Minibinder edits against the acetolactate synthase small subunit

The target is the small subunit of a bacterial acetolactate synthase.

Target sequence: MTGSANDKITPKGFMALRLTVNNHPGVMSHVCGLFARRAFNVEGILVTPQQGGDTSRIWLVVNADARLGQMIRQVRKLYDVLEVLAFEADESSLERMDECMAGWEQAGPCAEIGA

Starting binder: ESVRIRVEARRRGDTVRIRINGRTYDLRVRPGESNAEIALRILRFVERVAREILAELGAPPDADLDRFRYTYVFRFPDDDGYLRMSMAFRRRRR

Modelled complex:
Amino acid sequence: MTGSANDKITPKGFMALRLTVNNHPGVMSHVCGLFARRAFNVEGILVTPQQGGDTSRIWLVVNADARLGQMIRQVRKLYDVLEVLAFEADESSLERMDECMAGWEQAGPCAEIGA
Amino acid sequence: ESVRIRVEARRRGDTVRIRINGRTYDLRVRPGESNAEIALRILRFVERVAREILAELGAPPDADLDRFRYTYVFRFPDDDGYLRMSMAFRRRRR
Repeated sequence: MTGSANDKITPKGFMALRLTVNNHPGVMSHVCGLFARRAFNVEGILVTPQQGGDTSRIWLVVNADARLGQMIRQVRKLYDVLEVLAFEADESSLERMDECMAGWEQAGPCAEIGA
Repeated sequence: ESVRIRVEARRRGDTVRIRINGRTYDLRVRPGESNAEIALRILRFVERVAREILAELGAPPDADLDRFRYTYVFRFPDDDGYLRMSMAFRRRRR
């Protein structure tokens, strides 16, 4: 059992949660629904498939919140969630996420068509 | 061959404009809605439209999105009413 040490992190600014999930279409709705029911602020979501395609990695960037430890325990109970890790994040993490999107927008549509 | 569904969304005031493969849709933000609630509504809306687009592109109407790889970034900049989201779907091998 790993990841429990992240419950002791002193929140500041933002936290990034990394989820490994079964690649089912409902999993994102379940995760977002849990955060919505608890009124957590979500600043960003990044979802990428892992090699093989049976699982996906979900990054959730959320505001620091004293309830995060309990939220992580709730996320771990979701059927399709296999792993949850938490990391400290800051504004530069969000900026890098925005830069990733900008790079995809410039290169992705033409470069990936027909590949 | 891969099938691509690209989604971008921008929030301006109480409206999120969603662009999905050249189509434009508006979603009204309700007073007091959290970012997670807005994300959930956008995700549900995008799923419905994606099933329609896949059918129009000749994909089987099984609506089995498990067969597609997808990536997206969902961002709510602070209070400027600006949301950026981009998703891409690629069909997995069968």

Every structure and effect on binding here is a computed prediction, and none has been measured.

1. Variant Y72A/F74I behaves as an improved binder in the prediction. Both positions lie on binder strand 4, and their backbone hydrogen bonds to target V47 and I45 survive. A72 still touches V47 but gives up the tyrosine's contact with target M28, which binder Y70 now reaches, while I74 rests against I45 as the phenylalanine did. The strand pairing apparently doesn't need large rings here, though neither edit can be credited alone. This becomes the template, the design that further edits build on.

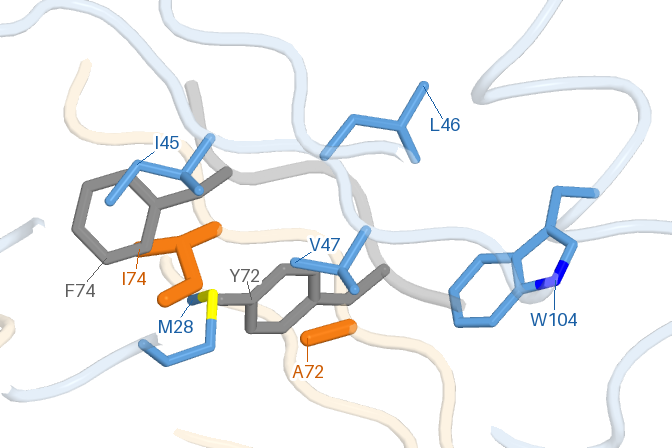
Y72A/F74I near target M28, I45 and V47, with old side chains in gray, new ones in orange and target residues in blue. In every panel, a dashed line is a polar contact in that particular model; the text counts only contacts that most of the models share.

2. The R19Y variant is compared with the template, and its predicted binding is judged worse. R19, on binder strand 2, has no consistent contact with the target, yet with tyrosine there the binder can't be placed reliably. The contacts don't explain this. R19 stays.

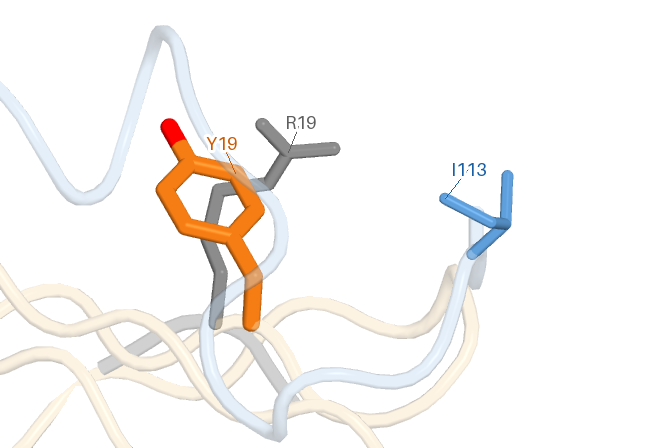
R19Y, shown with target I113.

3. Assuming the binder acquires R4D/L40I/M85F, the complex is expected to be far less stable. No dependable binding mode emerges. In the template, L40 on the binder's helix lies against target S29, C32 and G33, whereas R4 only grazes target P109 and M85 has no regular partner. A beta-branched isoleucine might fit that helix contact poorly, but the other edits could be responsible too. All three are dropped.

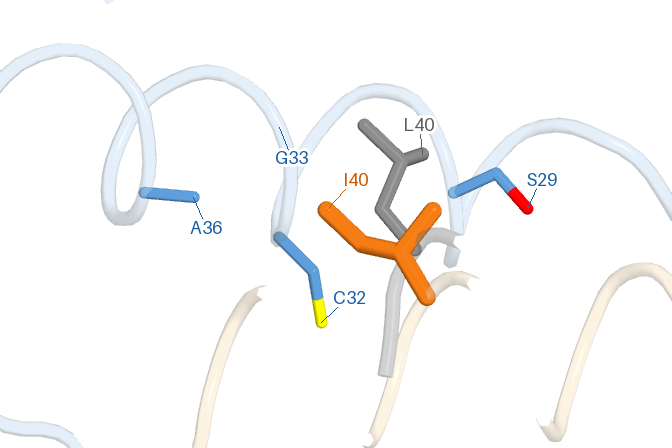
L40I beside target S29, C32, G33 and A36.

4. So here's the deal with E47D/F76V/S86D: it is predicted to bind worse, and its position on the target is uncertain. The original residues contribute little direct contact. Helix residue E47 brushes target P25, G26 and S29, loop residue F76 brushes target E43, and S86 on strand 5 has no lasting contact. With so little to lose, the contacts point to no culprit. The template is unchanged.

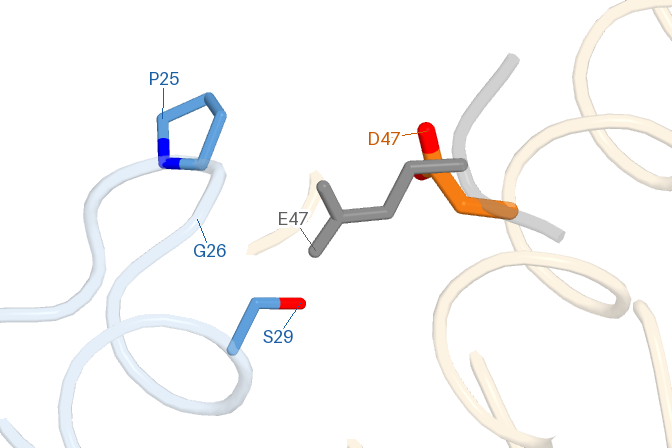
E47D beside target P25, G26 and S29.

5. For R6V/N35I/R75H, the computed result is a large loss of binding relative to the template. The model finds no convincing arrangement for the pair. Binder R6 has no stable contact and N35 only skims target N41 and V42, but R75 on strand 4 forms a salt bridge with target D98. Histidine is shorter and mostly uncharged, making R75H the natural suspect, although it isn't tested alone. None is kept.

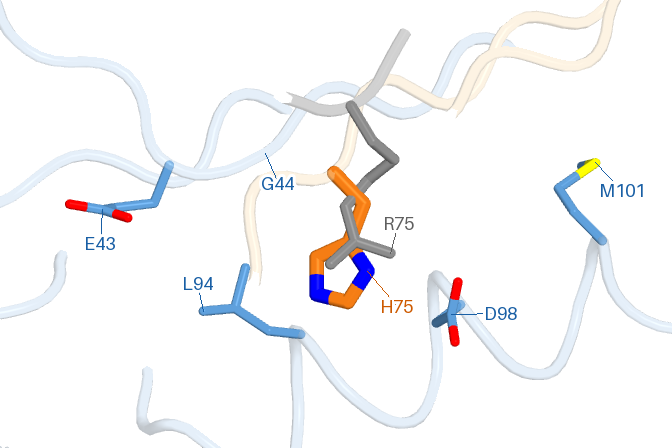
R75H among target E43, G44, L94, D98 and M101.

6. In short, F76P/R93L sends predicted binding sharply downward, leaving no trustworthy model of the complex. Binder R93 is a loop residue with no regular target contact. F76, just past strand 4, touches target E43 only lightly in the template, though their backbones share a hydrogen bond in the starting design. Proline has no backbone NH and restricts the chain, so it may disturb the end of the paired strand. Both edits are discarded.

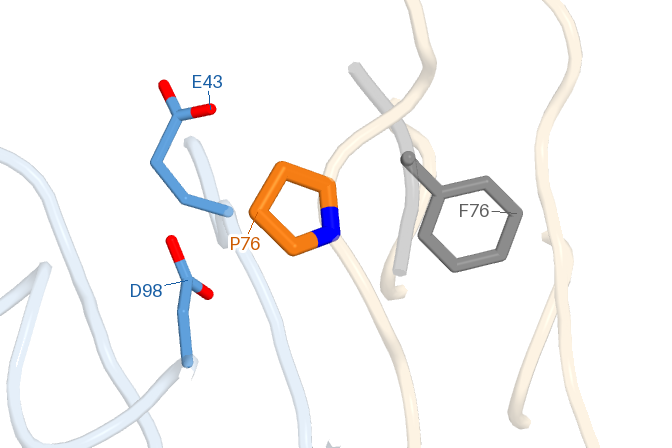
F76P, shown with target E43 and D98.

7. Variant Y70Q behaves as a better binder in the model. On strand 4, the tyrosine lies against target M28 and V47, and the glutamine keeps the M28 contact. Elsewhere, binder R75 regains a contact with target L94 and binder Y82 hydrogen-bonds to target D98. This single edit shows that the ring is dispensable, and a slimmer, more flexible side chain may let the binder settle more comfortably. Y70Q joins the template.

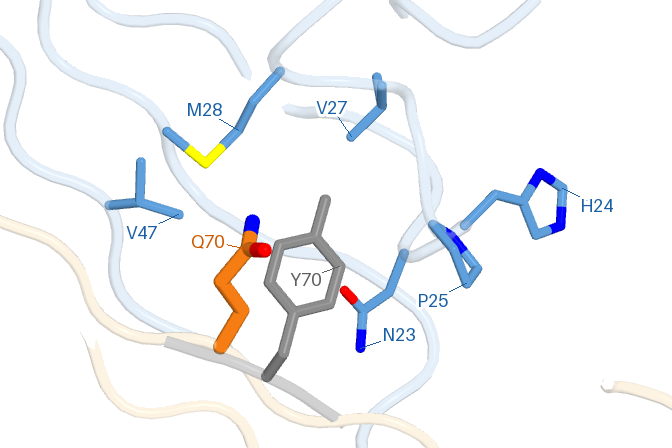
Y70Q near target N23, H24, P25, V27, M28 and V47.

8. Set against the template, P77R/M85E is judged far worse in predicted binding. No clear docking position is found. Loop residue P77 has no consistent target contact, while M85 on strand 5 lightly touches target M28. Removing the proline could loosen the loop, and glutamate brings a charge next to a nonpolar side chain, but this trial can't separate the two. Neither is carried forward.

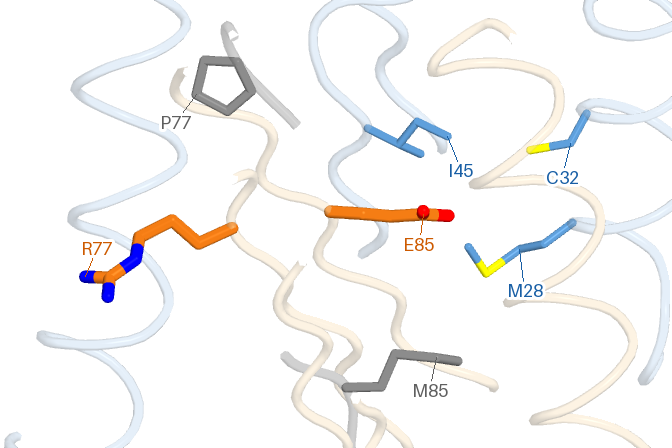
P77R/M85E, shown with target M28, C32 and I45.

9. If the binder takes on D62P/Y82T/S86R, the complex is predicted to be more stable. On strand 5, R86 reaches target M101 and W104, where serine had no steady contact, and T82 gives up the tyrosine's hydrogen bond to target D98. Position 62, in a loop, has no regular partner before or after. The binder also shifts: F76 recovers its backbone hydrogen bond with target E43, and F68 loses target N23 and H24. Arginine's long side chain suits lying along a tryptophan ring, which may be part of the gain. All three enter the template.

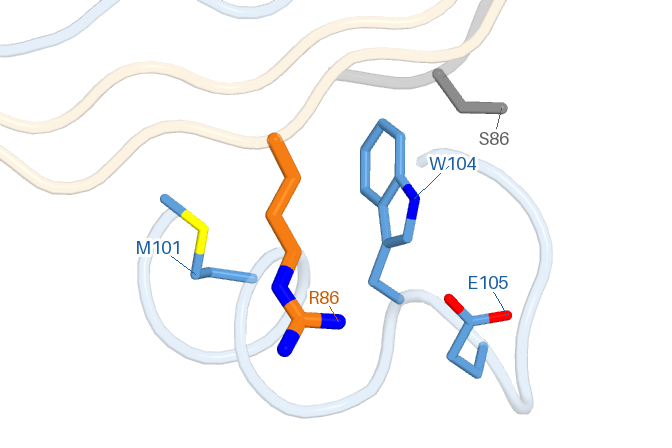
S86R near target M101, W104 and E105, with the old binder laid onto the new pose.

10. Here's how A55R/F68Y comes out: it is expected to bind better. Neither position 55 on the helix nor position 68 on strand 4 holds a steady target contact, before or after. Binder V73 picks up target M97 while R75 loses target M101, which offers no clear explanation. Both edits are kept.

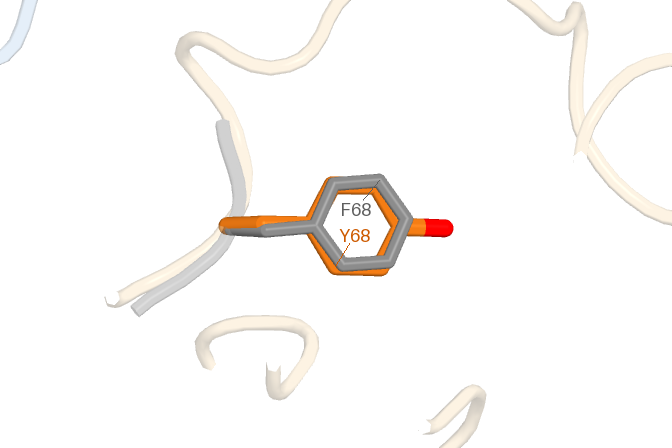
F68Y, with no target residue close enough to be drawn.

11. With S2E/R67E/D80E, the modelled result is a gain in binding over the template. These positions, on strand 1, strand 4 and a loop, make no lasting target contact in either form. Elsewhere, binder L43, P62 and Y68 gain contacts with target S29, P25 and N23 respectively, while D66 loses target P25 and R86 loses target M101. The effect looks indirect, perhaps through the binder's more negative surface or a small adjustment of its fold. This is the new template.

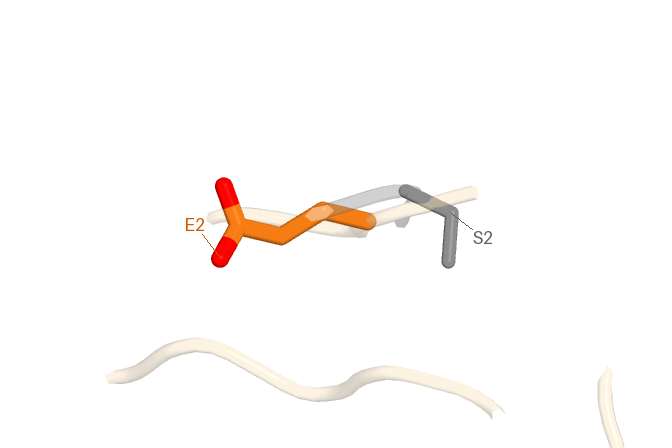
S2E, with the old binder laid onto the new pose and no target residue close enough to be drawn.

12. For T71F/R75A, the direction of predicted binding is steeply down. Both are on strand 4. F71 keeps the threonine's contact with target W104 and adds T48 and P49. A75, however, merely brushes target E43 and G44, losing the arginine's salt bridge to D98, its hydrogen bond to the E43 backbone and its packing against L94 and M97. The binder shifts, and R84 pairs with target D98 instead. Together with trial 5, this suggests that R75 is an anchor, though a bulky F71 could also be at fault. The template stands.

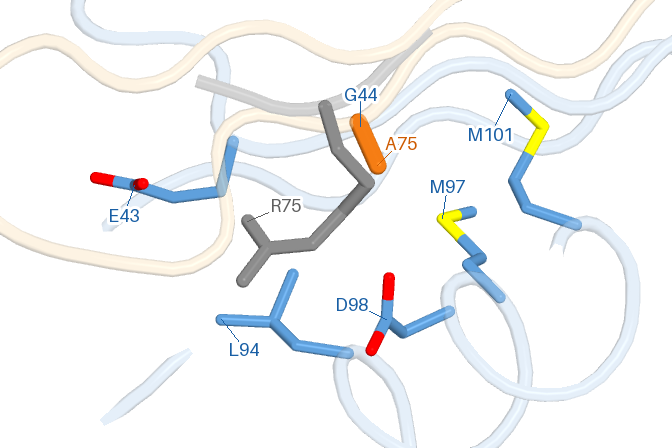
R75A among target E43, G44, L94, M97, D98 and M101.

13. Variant R51A/R69E/M85E behaves as a badly compromised binder in the prediction. Helix position 51 has no steady contact either way, and position 69 on strand 4 touches target P49 despite the charge reversal. E85 loses the methionine's light contacts with target M28 and W104 and only skims M101. Binder Q70, V73 and T82 also lose target V47, L46 and M101 respectively. M85E is shared with trial 8, which raises suspicion without isolating it. The edits are dropped.

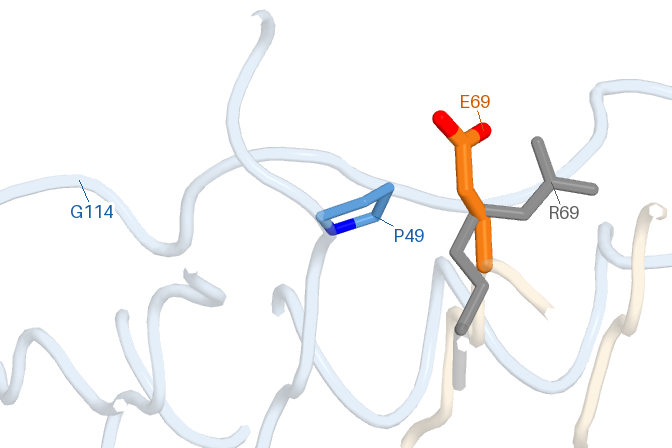
R69E, shown with target P49 and G114.

14. When E37I/I74L/F89V is weighed against the template, its computed binding is far worse. I37 on the helix still meets target A36, and L74 keeps both the backbone hydrogen bond and the packing with target I45. V89 on strand 5 loses a faint contact with target P25, while binder Y68 and Q70 lose target N23 and V47. These modest changes don't account well for so large a drop. Nothing is kept.

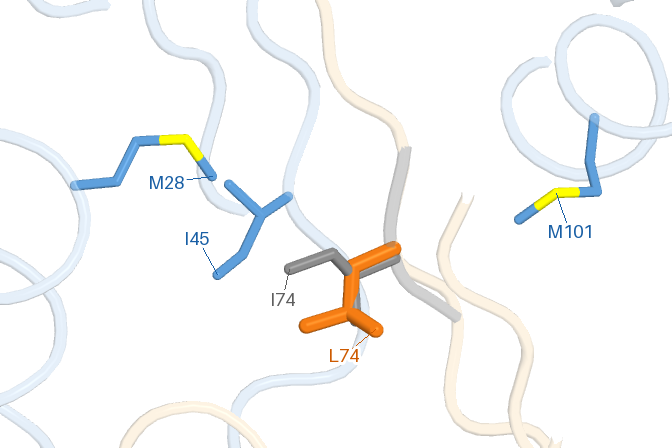
I74L near target M28, I45 and M101.

15. Should the binder acquire M85E/R92D, the modelled complex is much less stable, with no well-defined placement. Loop residue R92 has no regular target contact in the template, and M85 again loses its nonpolar side chain near target M28 and W104. Either new acid could be responsible. The template is retained.

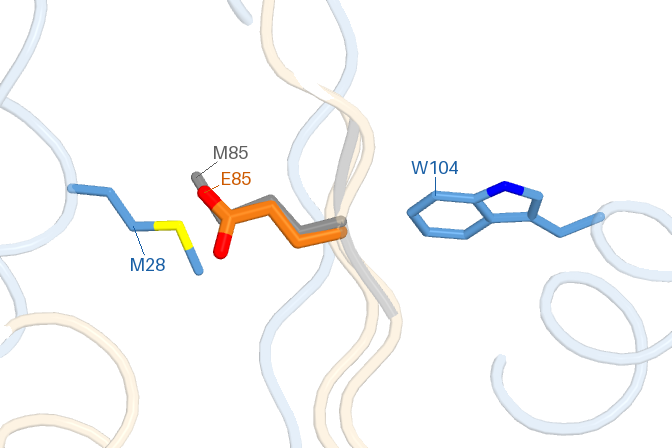
M85E beside target M28 and W104.

16. Here's the story with M85E alone: it is predicted to bind far worse, and the binder again has no reliable position. This edit is therefore enough to cause a large loss, and it could account for trials 8, 13 and 15. M85 touches target M28 and W104 only lightly, so the likely problem is the cost of putting a carboxylate in nonpolar surroundings, either at the interface or within the binder's own fold. M85 stays.

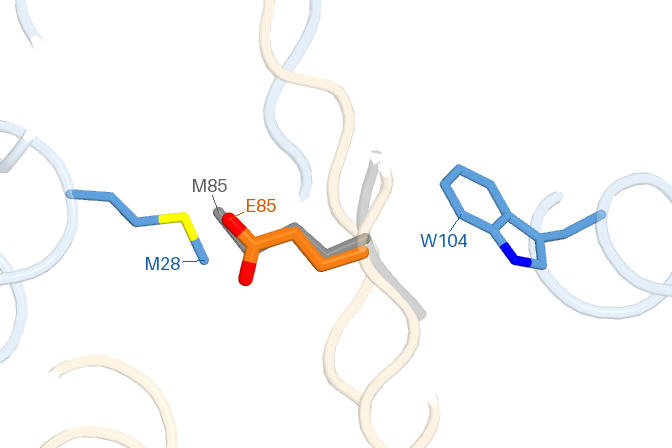
M85E, shown with target M28 and W104.

The best design overall is the template from trial 11, carrying S2E/A55R/D62P/R67E/F68Y/Y70Q/Y72A/F74I/D80E/Y82T/S86R. It is predicted to bind far better than the starting binder, with a confidently modelled interface.

Final binder: EEVRIRVEARRRGDTVRIRINGRTYDLRVRPGESNAEIALRILRFVERVAREILRELGAPPPADLDEYRQTAVIRFPDDEGTLRMRMAFRRRRR

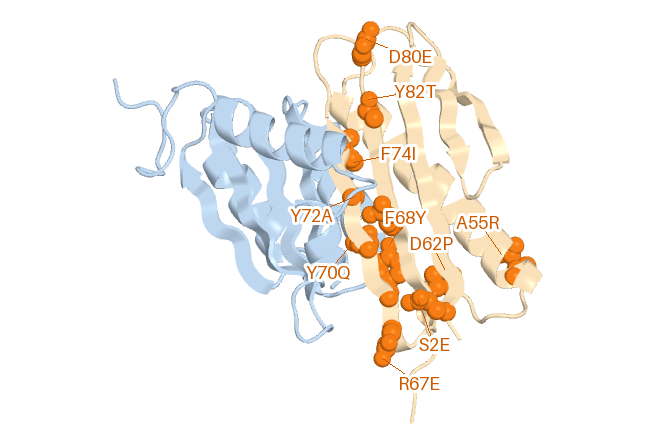
The whole final complex, with the target in pale blue, the binder in pale orange and the side chains that differ from the start as orange spheres.

So what does this target want? The predictions favor a binder strand that pairs with the target's own, with backbone hydrogen bonds from binder A72, I74 and F76 to target V47, I45 and E43. Small or moderate side chains serve well on the face toward target M28 and I45: Q70, A72 and I74 all replace aromatics. On the other face, nonpolar V73 nestles among target L46, M97, C100, M101 and W104, and R75 supplies a long, positive side chain for target D98.

On one flank, the favored design covers target M101 and W104 with T82, R84 and R86. On the other, its helix sets A36 against target F35 and A36, lays L40 and L43 along the stretch from target M28 to G33, and hydrogen-bonds E47 to target S29. Binder P62 and Y68 meet the loop around target P25.

The clearest thing to avoid is glutamate at binder position 85, where the predictions favor keeping methionine. R19Y also loses on its own, for no evident reason. Replacing R75 or putting proline at 76 looks risky too, although those edits are only seen in combination with others.